# Side-chain changes in a minibinder against a Deefgea phosphate-binding protein

The target was the phosphate ABC transporter substrate-binding protein from Deefgea.

Target sequence: MMKNSLLITLMALCINSANAELWVITNQQSNVSTLTPQQVSDVYLGRLLGNNTPLQPIEINSDELRRRFYFALTGKPLVKIDAYWARLQFAGQQKPPRRLADQTSVIKSISLNQDQIGFIEANSLPSNSGVKVVLKLE

Starting binder sequence: NELAKPALKRIKKVRGGKDPLKKAKKLLKDYKKHEKITIDALKDAKEEFGDDSDETKSVKYDLRKIRVGKRLVKKLVKELKKEEAENN

This is the structural model for those sequences.
Amino acid sequence: MMKNSLLITLMALCINSANAELWVITNQQSNVSTLTPQQVSDVYLGRLLGNNTPLQPIEINSDELRRRFYFALTGKPLVKIDAYWARLQFAGQQKPPRRLADQTSVIKSISLNQDQIGFIEANSLPSNSGVKVVLKLE
Amino acid sequence: NELAKPALKRIKKVRGGKDPLKKAKKLLKDYKKHEKITIDALKDAKEEFGDDSDETKSVKYDLRKIRVGKRLVKKLVKELKKEEAENN
């Protein structure tokens, strides 16, 4: 009986941890209101051909968050994403997305630049931050 | 000419910098490494998108650029080795 109560309590704590889903954000003043996963994937993989909005993708310098983000978007492991960009950069095609140190830096940069797009954990988004959510991933 | 453009920029930087033979050898290693990466990417693109897809064609073009560049950097290494031998 007491083992079952402890299990239920532990499962409830794990449910509270699930609030760390990933949100894709743009500048509050951006013309973009929502994006599909395919549109975000096109932007982050440098495929501007299918997107009329000239967004500049930004990454967080965190392999854990980058791995979650690209897997949610593409189903591909991070090593394949890194190899994709290594090829494009070396062949002179395109530079990879710019990386910033942390989620606070990403939010600040996007709040100051109408053309930027980024991703953050949902629980990191402050009120009145100057950014808006255009896609909820996870 | 367009295929060679990235390599020619890199070669110019190597010749204009310090210790050009050492840097040219390193650049050749980089071309060999990225050739392997791009061959693997071509296999993946053919499987995922098909041989005639825009995605596969883009990778084929990148591989062509890399192979042209590798050939040019090999020539650069040979030239710089010859120059060092003449100065010694």

All structures and binding effects described here were computed, not measured.

## T38Y

T38Y, in the binder's second helix, was predicted to weaken binding greatly. The original threonine rested against the target's R87, whereas the tyrosine mutant could not be placed reliably on the target. The aromatic ring was probably too bulky for the space beside this arginine.

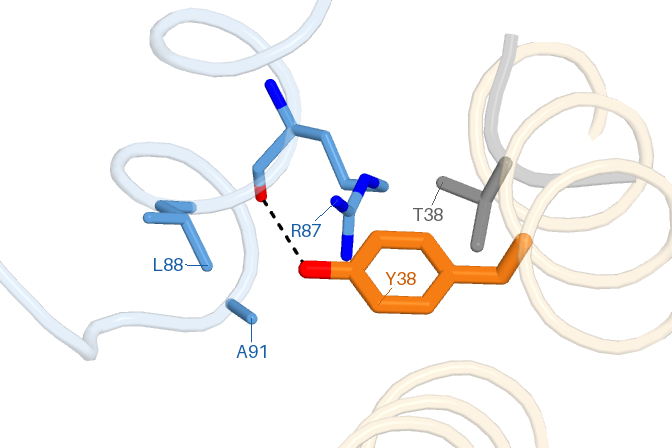
T38Y near target residues R87, L88 and A91, with the old side chain in gray, the new one in orange and the target's residues in blue. The close-ups each come from a single predicted structure, whose polar contacts are dashed; a bond that most other predictions lack is treated as absent in the text.

## H34S, A41T and I66F

Combining H34S and A41T in the second helix with I66F in the third left predicted binding about the same. Serine at 34 kept the histidine's contact with the target's F90 but lost A86, and position 41 still only grazed target R87. Phenylalanine at 66 extended the isoleucine's contact with F90 to R87 and A91. Gains and losses may have cancelled, and the starting design was retained.

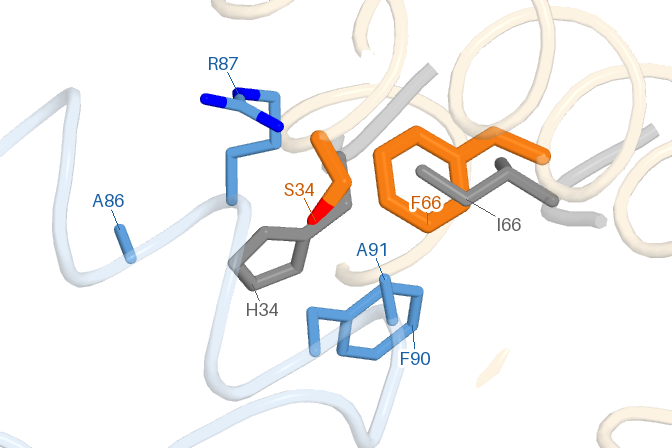
I66F and H34S with target residues A86, R87, F90 and A91.

## Y31L

The Y31L mutant was expected to be a much weaker binder. Y31, in the binder's second helix, lay against the target's F90, and with leucine there the binding arrangement became uncertain. Hydrophobicity alone appeared insufficient to replace the tyrosine's reach and flat ring.

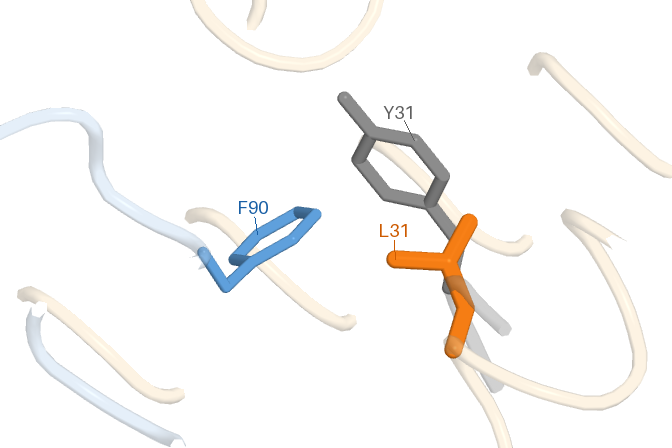
Y31L beside the target's F90.

## T38A, S58E and D62L

Together, T38A, S58E and D62L were strongly disfavored by the calculation. In the binder's third helix, D62 had formed a salt bridge with the target's R87 and a hydrogen bond with Q93, while S58 only brushed Q93. Leucine could supply neither bond, and alanine at 38 offered less surface to R87. No dependable complex emerged, and the three effects could not be separated.

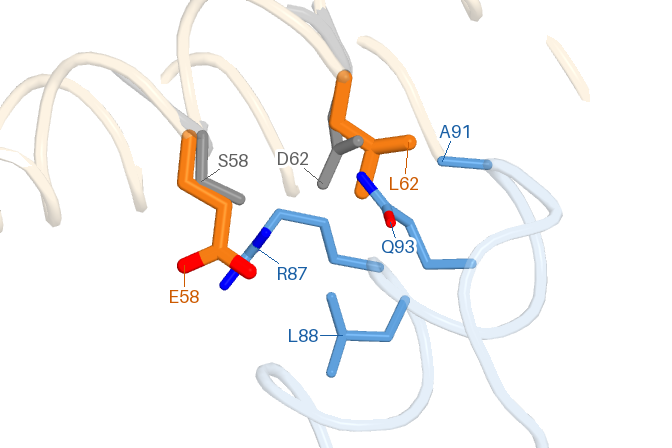
D62L and S58E, laid onto the earlier design's pose, with target residues R87, L88, A91 and Q93.

## S58T

S58T alone was computed to be roughly neutral and was not kept. The serine's marginal contact with the target's Q93 disappeared, and the binder's D62 no longer lay snugly against that loop residue. Neither contact seemed to contribute much.

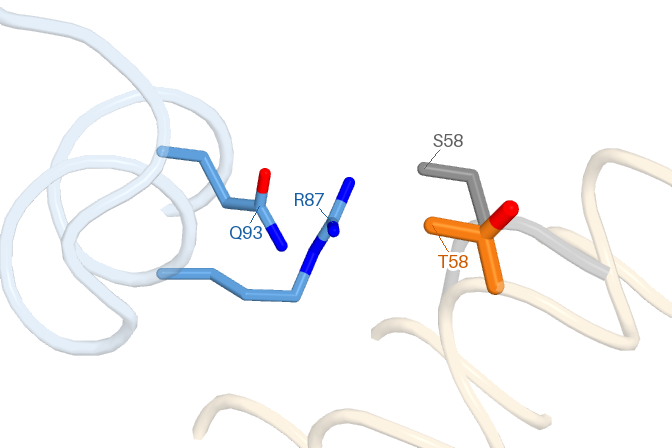
S58T near target residues R87 and Q93.

## E48W

Predicted binding was essentially unchanged by E48W, in the second helix. The glutamate had paired with K76 in a target loop, whereas tryptophan found no lasting partner. This salt bridge therefore appeared dispensable, although a new contact between the binder's D62 and target R87 may have offset its loss. The starting design remained the best design so far.

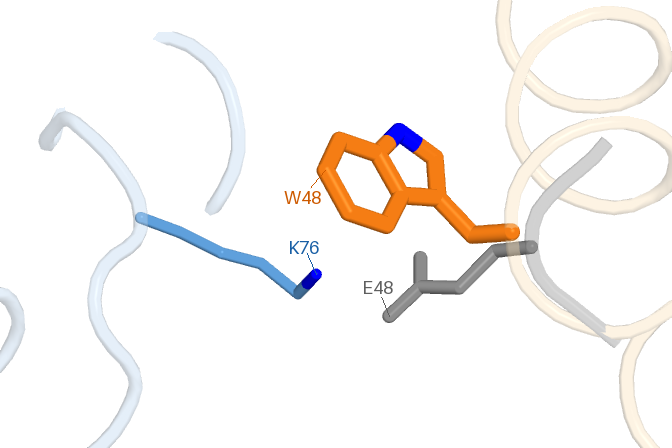
E48W near the target's K76.

## I37V, K65P and I66R

The mutant carrying I37V, K65P and I66R was predicted to bind far more weakly. Binder I37 had only skimmed the target's A83, but K65 had donated a hydrogen bond to the backbone of A91, and I66 had leaned on F90. Proline could distort the third helix, and arginine would put a charge in a hydrophobic contact. Either might explain why no reliable complex was found.

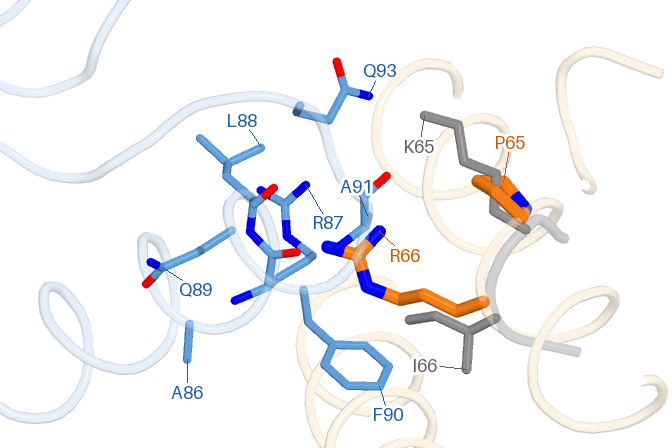
I66R and K65P, laid onto the earlier design's pose, with target residues including R87, F90, A91 and Q93.

## S58E

On its own, S58E was predicted to strengthen binding, and the mutant became the best design so far. Position 58 traded a faint contact with the target's Q93 for faint ones with R87 and L88, while binder D62 settled against R87 and less against Q93. The glutamate formed no salt bridge, but its charge may have complemented R87 at a distance, as neutral serine and threonine could not. The result suggested that T38A or D62L had caused the earlier triple mutant's predicted loss.

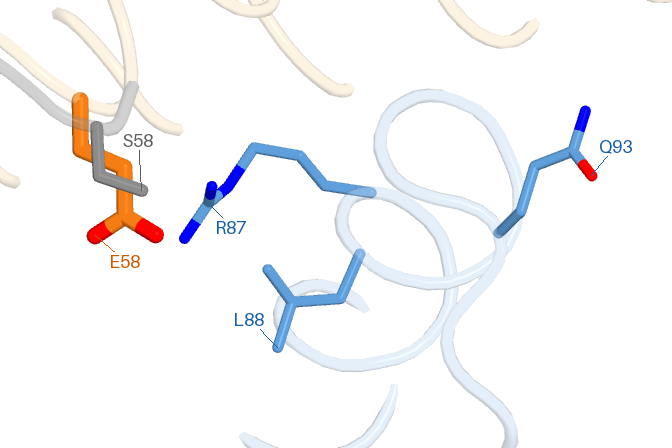
S58E with target residues R87, L88 and Q93.

## V59E

Introducing the neighboring change V59E was computed to be highly unfavorable. The binder's valine had pressed against the target's R87, and with glutamate the complex was no longer well defined. Despite the arginine's positive charge, this position seemed to need a compact nonpolar group.

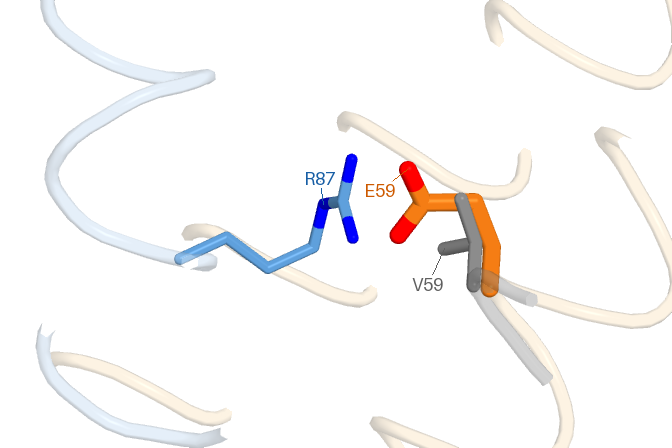
V59E, laid onto the earlier design's pose, beside the target's R87.

## I37Q, D44L and D62G

I37Q, D44L and D62G together were predicted to diminish binding sharply. Binder I37 had been only loosely in contact with the target's A83 and A86, but D44 and D62 had formed salt bridges with target K80 and R87, respectively. Removing both carboxylates plausibly explained the lack of a dependable complex, though no change was tested separately.

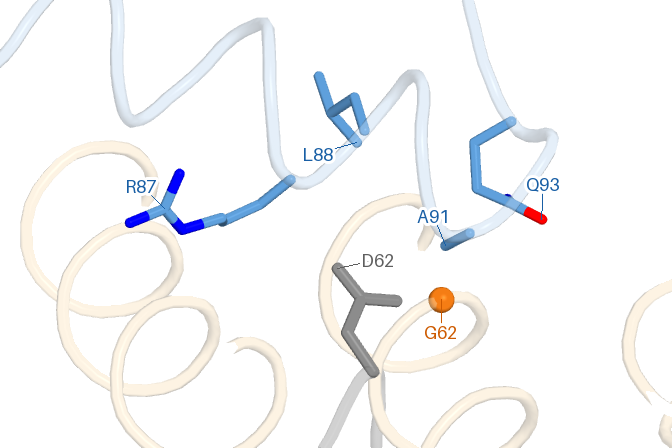
D62G with target residues R87, L88, A91 and Q93.

## D44E

The conservative change D44E, in the second helix, was predicted to weaken binding. Both acids formed a salt bridge with the target's K80, so the contacts did not explain the difference. The longer, more flexible glutamate may have been costlier to hold in place.

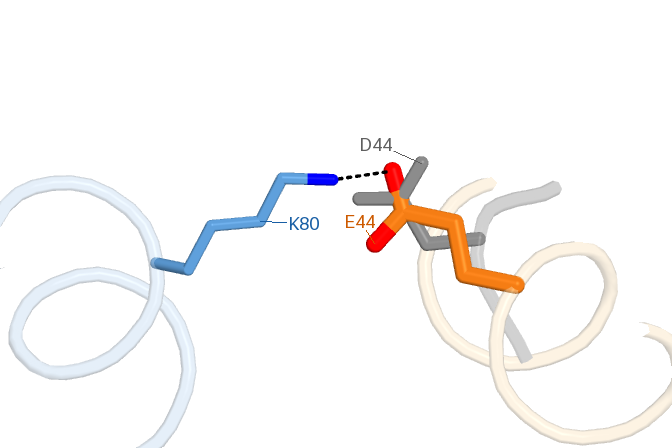
D44E beside the target's K80.

## H34L

H34L was strongly disfavored by the calculation. The binder's histidine had nestled against the target's A86 and F90, and the leucine mutant had no reliable placement. Because serine had been tolerated here alongside other changes, the ring itself was probably not essential. Leucine's branched shape or lack of polarity was the likelier problem.

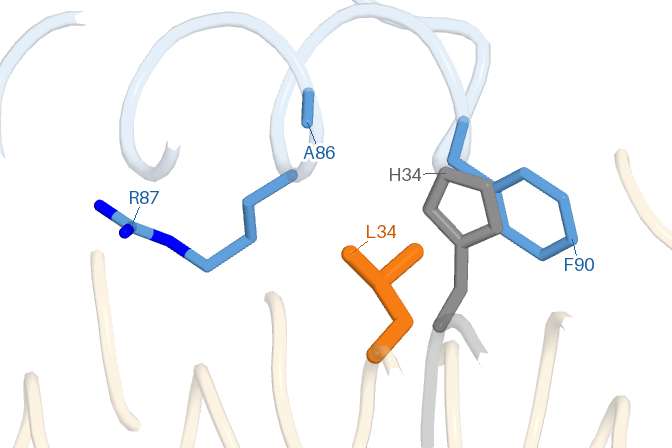
H34L with target residues A86, R87 and F90.

## Y31N, V59I and I66F

A much weaker binder was expected from Y31N, V59I and I66F combined. Binder N31 still met the target's F90, I59 still met R87, and F66 added R87 to its contacts with F90 and A91. Elsewhere, binder P6 moved against A91 and D30 lost F90. These contacts did not clearly account for so large an effect. Loss of the tyrosine was a plausible cause, given Y31L, but V59I could also have contributed.

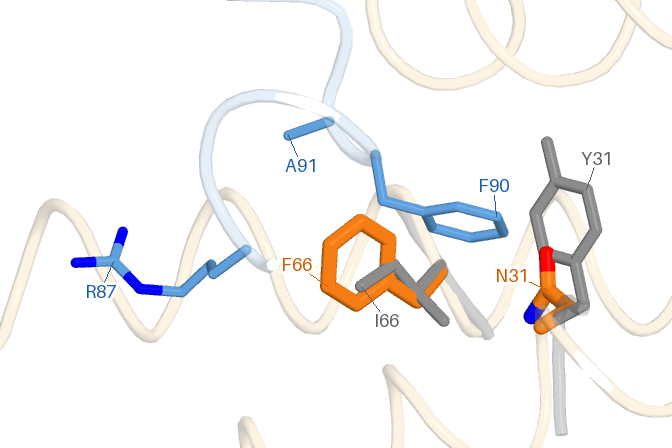
I66F and Y31N with target residues R87, F90 and A91.

## V59K

V59K was predicted to diminish binding severely. It replaced the valine lying against the target's R87 with a long, positively charged side chain, and the binder's placement became uncertain. Repulsion may have contributed, but the similar result with glutamate suggested that size or burial of a charge mattered more than its sign.

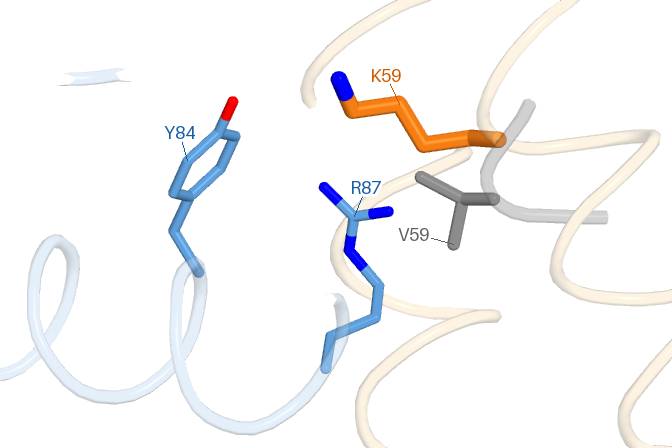
V59K near target residues Y84 and R87.

## P6Y, R10F and D62E

The combination of P6Y, R10F and D62E was computed to be very unfavorable. In the binder's first helix, P6 had lightly contacted the target's A91 and Q93, while R10 had lain against F90 and hydrogen-bonded to its backbone. Phenylalanine could not make that bond, and a longer acid at 62 may have misaligned the salt bridge to target R87. Without a dependable complex, the cause remained unresolved.

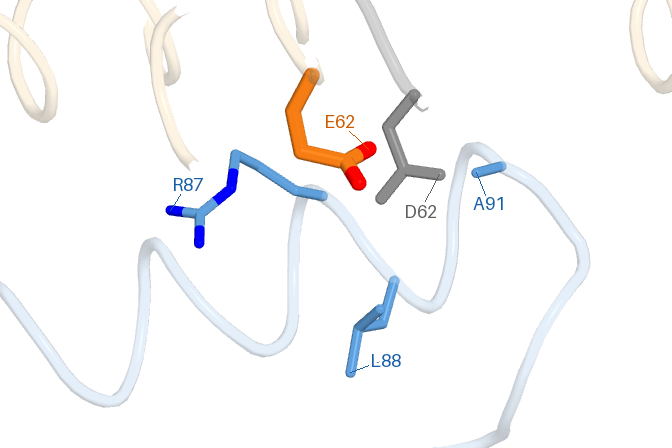
D62E with target residues R87, L88 and A91.

## A41Q

A41Q, in the second helix, was predicted to boost binding and was carried forward with S58E. Alanine had scarcely reached the target's R87. Glutamine lay along that arginine and hydrogen-bonded both to it and to the backbone of target A83. Its length and its amide, which can both donate and accept hydrogen bonds, apparently bridged a gap that alanine and threonine had left open.

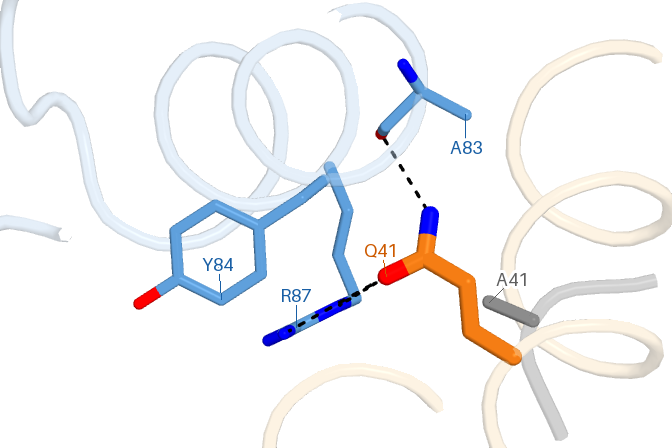
A41Q with target residues A83, Y84 and R87.

## K5E, P6V and Y61R

Adding K5E and P6V in the first helix and Y61R in the third was favored by the calculation, and this mutant became the best design so far. Position 5 made no steady contact with the target before or after. Valine at 6 brushed the target's F90, A91 and G92, where proline had brushed only A91, and arginine at 61 newly grazed Q93. Meanwhile, binder K65 lost its hydrogen bond to the backbone of A91. These light contacts did not clearly explain the gain, and no single change could be credited.

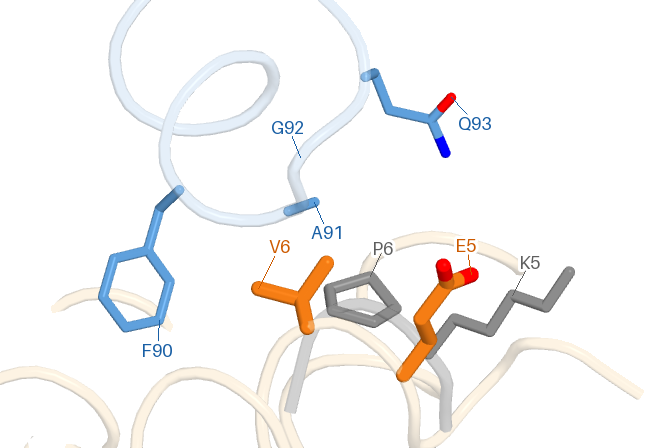
P6V and K5E with target residues F90, A91, G92 and Q93.

## K65L

K65L had little effect on predicted binding and was not adopted. Lysine and leucine alike only skimmed the target's A91 and Q93. With its hydrogen bond already gone, this third-helix lysine apparently had little to lose.

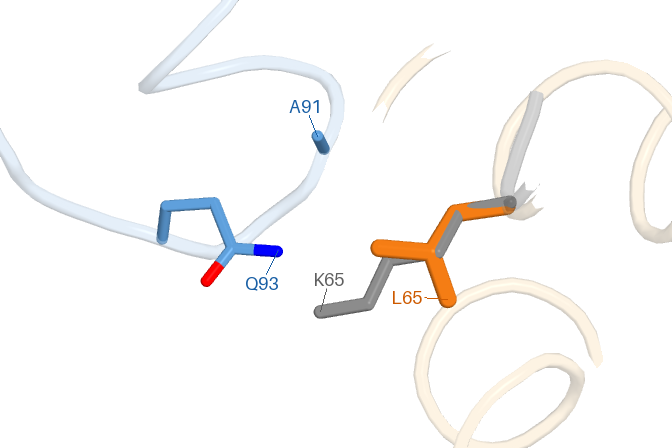
K65L near target residues A91 and Q93.

## D30E, E48M and V59L

The mutant with D30E, E48M and V59L was expected to be a far weaker binder. Binder positions 30 and 59 kept their contacts with the target's F90 and R87, respectively, while methionine at 48 lost the salt bridge to K76. Since E48W had lost that bridge without a predicted penalty, a poorer fit of E30 or L59 seemed more likely, although the contacts did not show one.

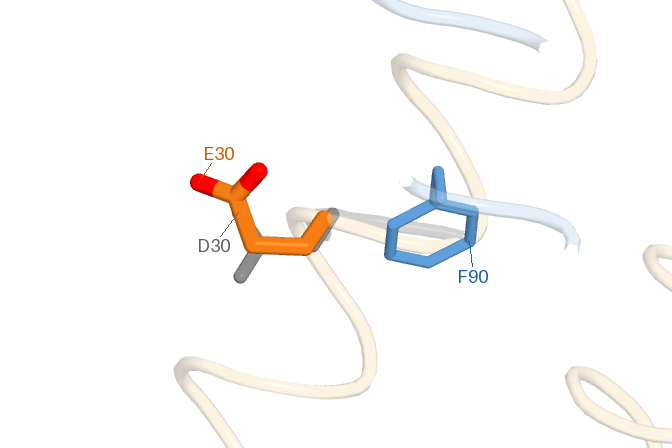
D30E beside the target's F90.

## The resulting design

The best design overall carried K5E, P6V, A41Q, S58E and Y61R. It was expected to be a much stronger binder than the starting design, and its interface was predicted with confidence.

Final binder sequence: NELAEVALKRIKKVRGGKDPLKKAKKLLKDYKKHEKITIDQLKDAKEEFGDDSDETKEVKRDLRKIRVGKRLVKKLVKELKKEEAENN

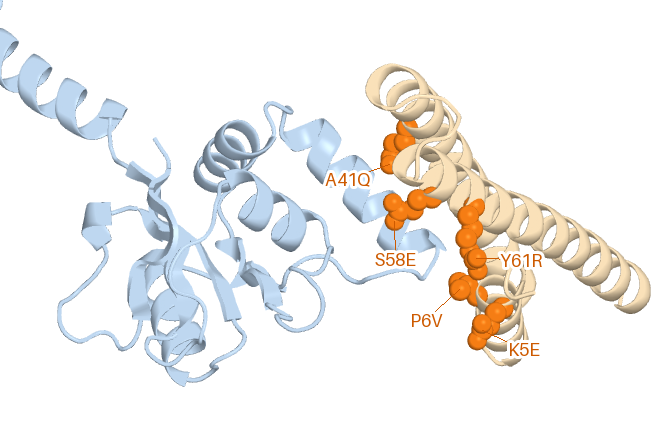
The whole final complex, with the target in pale blue, the binder in pale orange and side chains that differ from the start as orange spheres.

## What the predictions favored

The modelled interface centered on the target's helical residues R87 and F90. Around R87, the predictions favored compact side chains at binder positions 38 and 59 (threonine and valine), a hydrogen-bonding glutamine at 41 and a nearby glutamate at 58. Aspartate at 62 supplied the salt bridge. Every mutant that replaced it was strongly disfavored, though each also carried other changes.

Target F90 was enclosed by binder R10, D30, Y31, H34 and I66. The results pointed to an aromatic ring at 31, a polar residue at 34 and a hydrophobic one at 66, with R10 hydrogen-bonding to the target backbone. Opposite target K80, aspartate was preferred to glutamate at binder position 44, whereas positions 48 and 65 tolerated some substitution. E5, V6 and R61 were favored only as a group.

The clearest changes to avoid, by these predictions, were a bulky ring at 38, either charge at 59, and leucine at 31 or 34.